# Fitting an antibody Fv to an SRPBCC family protein

The binder covered a largely hydrophobic helix on its target, an SRPBCC family protein, along with neighboring loops and strands. Every structure and binding effect described here came from computation, not experiment.

Target sequence: MIAFEGPEVILGISKEDLKSEVQDLANIGKLLPEGAVKDFSSKGDKCSFKVKGGVSIHLEKDSENLHENVLIRMRTIVPTPVKFSLEVVATETENGCKCNVRSDADLNPFTRMMVEPALKSLFEEMSEGMKKRFPI

Starting Fv: VH: EVQLVESGGGLVQPGGSLRLSCAASGYTPYLVGDNWVRQAPGKGLEWVGRIALNNGLTQYSGKFKGRFTISADTSKNTAYLQMNSLRAEDTAVYYCARVDLNYEEEVEVWGQGTLVTVSS VL: DIQMTQSPSSLSASVGDRVTITCRSSQSIDDDDDPKYLEWYQQKPGKAPKLLIYKVSTLQSGVPSRFSGSGSGTDFTLTISSLQPEDFATYYCFQLTYYSYTFGQGTKVEIK

Backbone model:
């Protein structure tokens, strides 16, 4: 397993309210800046989007055995060789919460070489999206 | 249903240069990468290097120490192996192998190879 | 760099025999606790290699179930449970770690 962490950000929303926001996967889509992905869609516990070149990534909510500070975890369904989890992690602060996106990935070295820069870029963009959406 | 065709092999003198091409037919999704593998006559397989076509990143076997360079032209769905300062021991069949990450299982396709002969 | 040593270098066998080929790495190829990045290839004379097994033990699509892979750490095994006429070939292990990509020297399986 390879761990990736996006930048930690301070948000002007409580941990509890943020947890409610991210349970609707459509709200996860709103954190993704225009041009980062295309054709975001969600239904129930699943979402999908396209990255450059038209490759579709499909994610499913994974709610088993979550640590208290993990607000939501999703995992890849397709493509099967690109296996990663995506977690929104937060701790309460006096005026909101401290939050970051993290991931554990099961990628062979060639798959990692192909996707790691895009994954890191995605997590950075999500962090910026959270800051923009939930300012102090 | 992707077919890979290596080309550019042939006879070259020691110290010379040669560029091999690995061209794919059909449409190829963004998340693909190519490996170059060679096999000297009567010998085993030897990994040369690889390229992720989607981002241009490369990695090489240390054995070739800057003599070989891998590149790609994604608009032509083609990877290249530039070989410089060729030696007799570089005589081999050169294969390319493509990994495609768009499916539920790992998809790997090999070309038929192109022969490089380094001889006076 | 990680060295991969296959054993034996060659063997003679009859149709129906159980065949075992081993591959040993010069250092552990496990990443942290779990991931194993080892593949097995089959090559017939004049042909490109064919992937049989990836992730140590996962059969590639279309590969017969008589092929199996196992191992961890430094020791890995390809087994053919009942050798068939089309299985006479040379077999290679191939390791993929974060820093190194290496073929074994090959094992030739010949008809007895």

HC and LC mark the binder's heavy and light chains, each numbered sequentially rather than by an antibody scheme. Each trial edited the template, meaning the best design so far, and was compared with it.

## 1. HC L57→E and LC Y37→T

So here's the deal with HC L57→E plus LC Y37→T: predicted binding was far worse. In the template, HC L57 in CDR-H2 rested on target M113, while LC Y37 in CDR-L1 covered target L107, N108 and P109 and hydrogen-bonded to the L107 backbone. The variant could not be placed reliably, but adding charge beside methionine and removing an aromatic ring were both plausible costs.

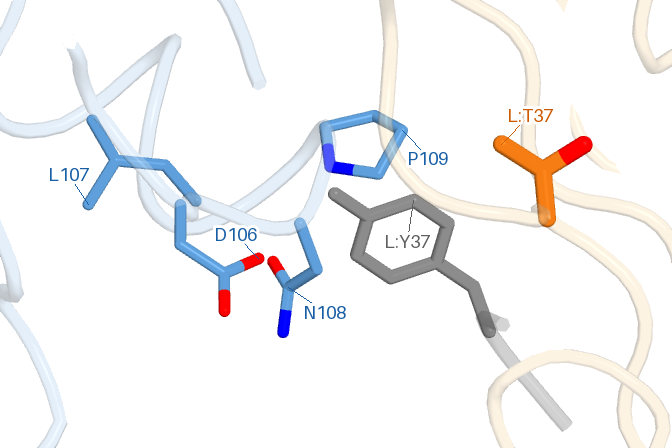
LC Y37→T beside target D106 through P109, with the old side chain gray, the new one orange and target residues blue. Dashes in these pictures mark polar contacts in a single prediction; a bond that most other predictions lack is treated as absent in the text.

## 2. HC L31→V and HC L57→Y

Predicted binding after HC L31→V and HC L57→Y: sharply reduced. HC L31 in CDR-H1 had touched target V55 and V115. Valine may have been too short there, or tyrosine too bulky beside target M113, though no dependable pose emerged to check either idea.

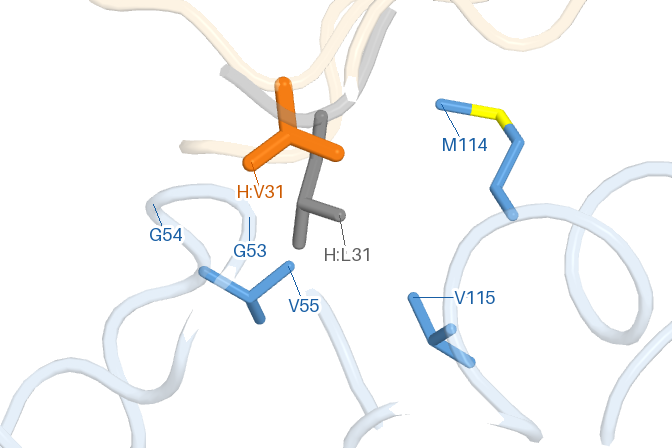
HC L31→V near target V55, M114 and V115.

## 3. HC D34→N and HC L57→D

Due to HC D34→N and HC L57→D, the modelled interaction was badly undermined. HC D34 had only grazed target F110, and the variant's placement was uncertain. Aspartate seemed a poor partner for nonpolar target M113. All three replacements of HC L57 fared badly, suggesting a preference for leucine, but each came with another edit.

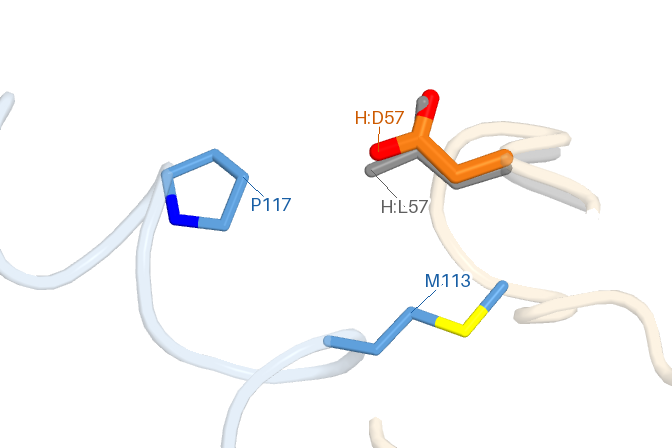
HC L57→D near target M113 and P117, with the variant laid onto the template's pose.

## 4. HC G33→I and LC D31→W

With HC G33→I and LC D31→W, the binder's predicted hold loosened. Isoleucine packed against target F110 and M114, which glycine had hardly reached, and tryptophan met target L107, where aspartate had no stable contact.

However, the pose shifted. Despite other new contacts, HC R50 left target M113, HC V99 left target F110, and HC N55 lost its hydrogen bond to target M114. The extra bulk probably displaced a better arrangement.

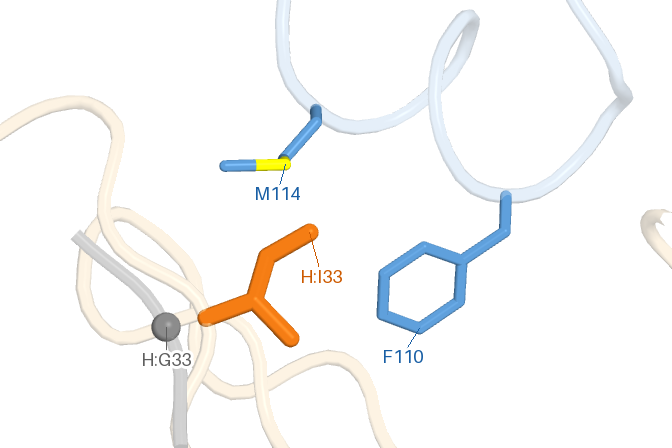
HC G33→I beside target F110 and M114, with the old binder laid onto the new pose.

## 5. HC L31→R and LC L96→K

The deal with HC L31→R plus LC L96→K was much weaker predicted binding. Both leucines had faced nonpolar partners: target V55 and V115 for HC L31, and target P109 for LC L96 in CDR-L3. Burying charges there was likely costly, although no trustworthy structure was available to show it.

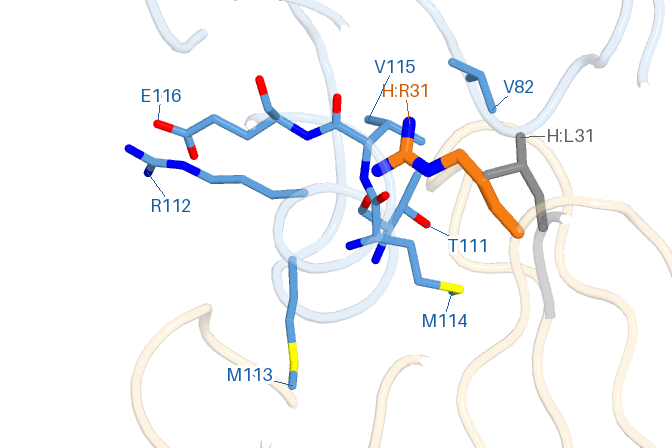
HC L31→R near target M114 and V115, with the variant laid onto the template's pose.

## 6. HC P29→G and HC L101→I

Computed binding after HC P29→G and HC L101→I: improved, so both entered the template. HC position 29 made no lasting target contact either way. In CDR-H3, isoleucine kept leucine's contacts with target P81 and T111 but gave up M114.

Nearby, HC V99 picked up target M114 and HC Y103 gained target S56 and V78, while HC Y30 lost target G53. The altered branching or glycine's flexibility may have let the loops settle better; neither edit was tested alone.

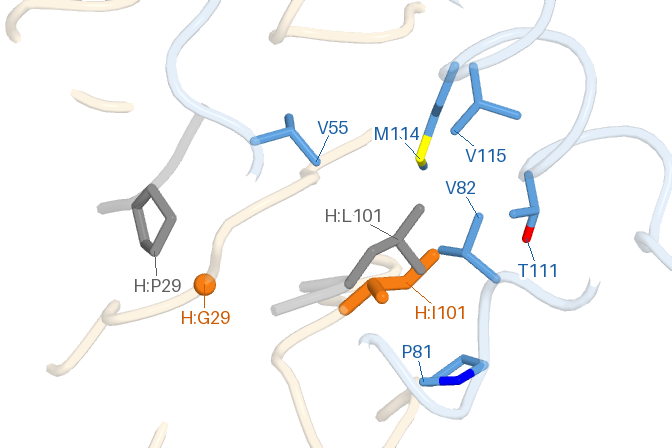
HC L101→I and HC P29→G with target P81, T111 and M114.

## 7. HC G29→S and LC Y98→R

Due to HC G29→S and LC Y98→R, the predicted interaction was reinforced, and both were carried forward. Serine, like glycine, had no steady partner. In CDR-L3, arginine retained tyrosine's packing against target R112 and added a salt bridge to target E116, at the price of approaching positive target R112 and K120. HC L31 also gained target M114, while LC Y101 lost target P109. These mixed changes left the source of the gain unclear.

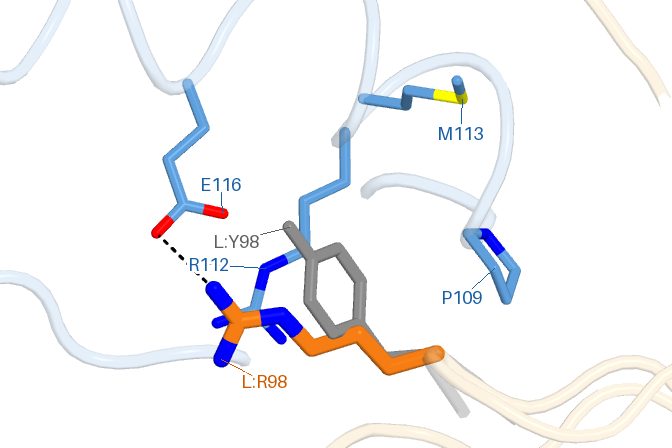
LC Y98→R beside target R112 and E116.

## 8. HC V32→R and LC R98→Y

With HC V32→R and LC R98→Y, the modelled hold tightened, making this the new template. HC position 32 only brushed target M114 before and after. The restored tyrosine lay against target R112, shedding both the salt bridge and the like-charge crowding, and HC Y30 gained packing on target K52 and G53.

Relative to trial 6, only HC S29 and HC R32 now differed, which suggested an indirect benefit through the shape of CDR-H1.

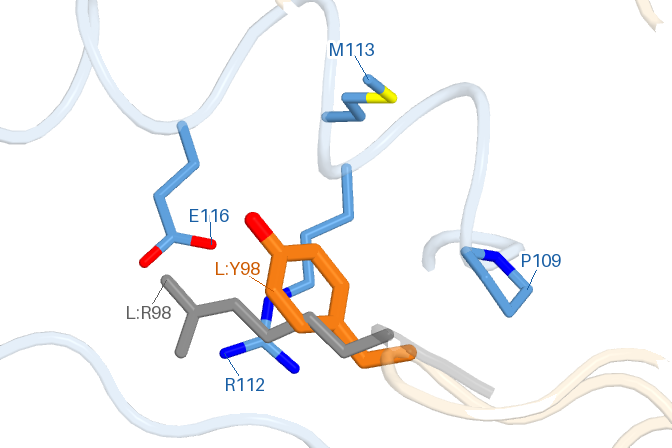
LC R98→Y beside target R112 and E116.

## 9. HC Y30→R and LC D32→S

Here's how HC Y30→R plus LC D32→S went: it was predicted to bind worse. The tyrosine had spread across target K52, G53 and V55, whereas arginine met only target G54. HC Y103 also lost a hydrogen bond to target S56, though HC L31 gained target V55. LC position 32 skimmed target M1 either way, making the missing ring the likelier cause.

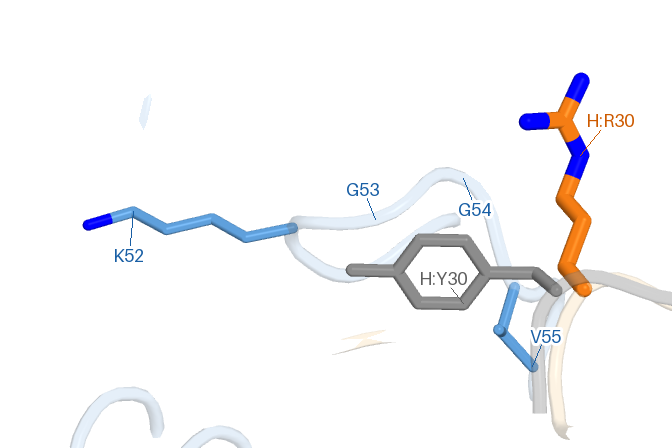
HC Y30→R against target K52 through V55.

## 10. HC R50→I and HC N55→S

Expected binding after HC R50→I and HC N55→S: greatly reduced. Within CDR-H2, isoleucine preserved arginine's contacts with target F110 and M113, but serine lost asparagine's hydrogen bonds to the backbone of target M113 and M114. It was probably too short to reach. Packing on target V115, M114 and S56 also thinned, and extra contacts with target F110 did not compensate.

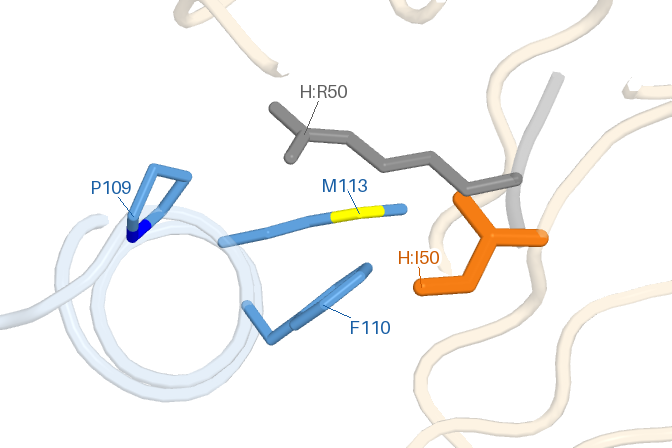
HC R50→I beside target P109, F110 and M113.

## 11. HC Y30→I and LC P35→N

Due to HC Y30→I and LC P35→N, the computed interaction was undermined. Isoleucine kept target V55 and reached P79, but left K52 and G53. In CDR-L1, proline's packing against target I2 gave way to a glancing contact with target M1. HC L31 also lost target V115, and LC Y98 lost target R112. Either edit could have spoiled the fit.

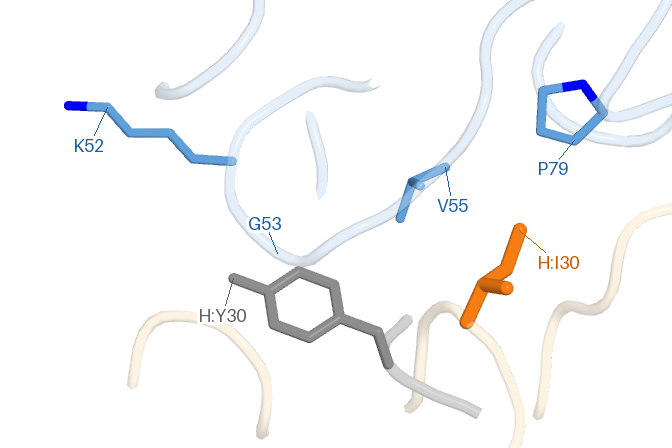
HC Y30→I among target K52, G53, V55 and P79.

## 12. HC Y30→G and HC I101→F

With HC Y30→G and HC I101→F, the predicted hold loosened drastically. Glycine scarcely reached target G53 and V55, which tyrosine had covered. Phenylalanine touched target P81, T111 and M114, as isoleucine did in this template, but HC Y103 lost its contacts with target S56 and P79. Removing one ring probably left a gap, while adding the other may have crowded CDR-H3.

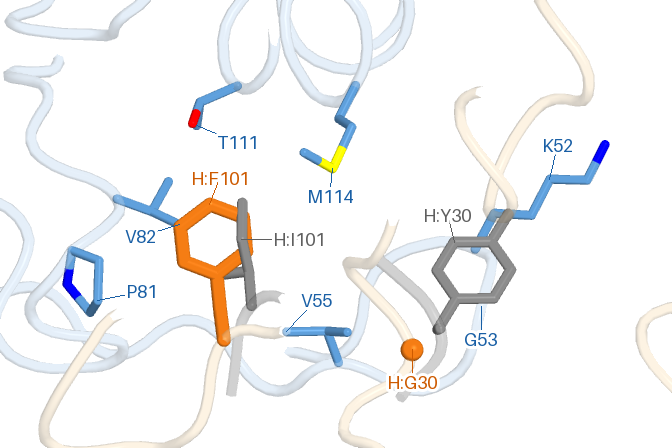
HC I101→F and HC Y30→G with target G53, V55, P81, T111 and M114.

## 13. HC Y103→L and LC L96→Y

The story with HC Y103→L plus LC L96→Y was poorer predicted binding. Leucine kept the main-chain hydrogen bonds to target T80, but lost tyrosine's packing on target S56, V78 and P79 and its bond to the S56 backbone. That plausibly explained much of the drop. LC position 96 still met target P109, although LC Y37 lost a hydrogen bond to target D106 and HC Y30 left target K52.

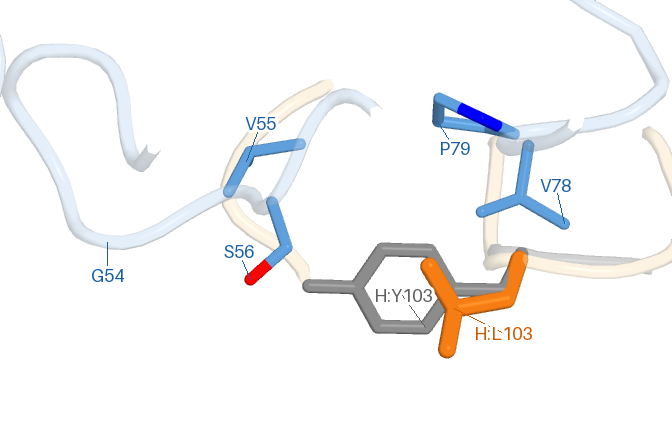
HC Y103→L beside target S56, V78 and P79.

## 14. HC N55→R and LC Y98→R

Modelled binding after HC N55→R and LC Y98→R: severely reduced, with no reliable pose. LC Y98 had leaned on target R112, but arginine there had been tolerated in trial 7. Suspicion therefore fell on HC R55, perhaps too long to reproduce asparagine's bonds to the backbone of target M113 and M114.

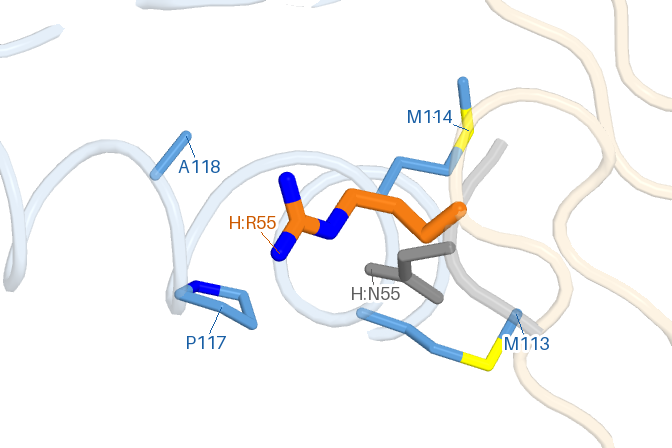
HC N55→R near target M113, M114 and P117.

## What the target wants from a binder

The best design came from trial 8. It carried HC P29→S, HC V32→R and HC L101→I, and was predicted to bind far better than the start.

Final Fv: VH: EVQLVESGGGLVQPGGSLRLSCAASGYTSYLRGDNWVRQAPGKGLEWVGRIALNNGLTQYSGKFKGRFTISADTSKNTAYLQMNSLRAEDTAVYYCARVDINYEEEVEVWGQGTLVTVSS VL: DIQMTQSPSSLSASVGDRVTITCRSSQSIDDDDDPKYLEWYQQKPGKAPKLLIYKVSTLQSGVPSRFSGSGSGTDFTLTISSLQPEDFATYYCFQLTYYSYTFGQGTKVEIK

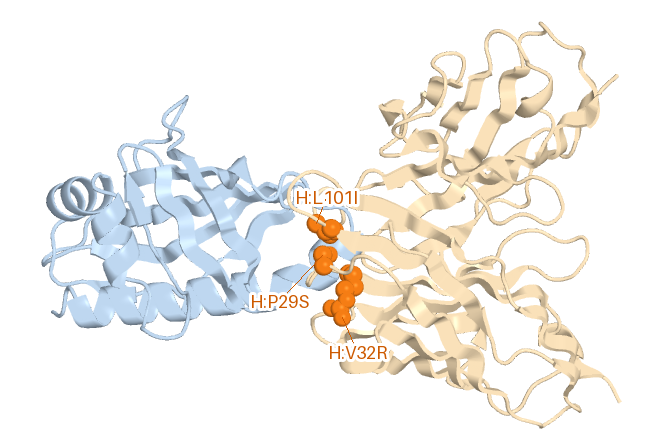
The final complex, with the target pale blue, the binder pale orange and side chains differing from the start as orange spheres.

The predictions favored moderately sized nonpolar side chains around the target helix: HC L31 on M114 and V115, HC L57 on M113, HC V99 on F110, HC I101 on T111 and M114, and LC L96 on P109. They also favored asparagine at HC 55, bonded to the helix backbone.

Tyrosines suited the surrounding surface, with HC Y30 over target K52, G53 and V55, HC Y103 over target S56, V78 and P79, and LC Y37 along target D106 through P109. HC E106 hydrogen-bonded to target N108 and T111, and LC K55 formed a salt bridge with target D106, though neither was varied.

Because edits came in pairs, these preferences remained inferences. On balance, the predictions argued against putting charges on the hydrophobic patch, removing the rings at HC 30, HC 103 or LC 37, and adding bulk that shifted the pose at the expense of established contacts.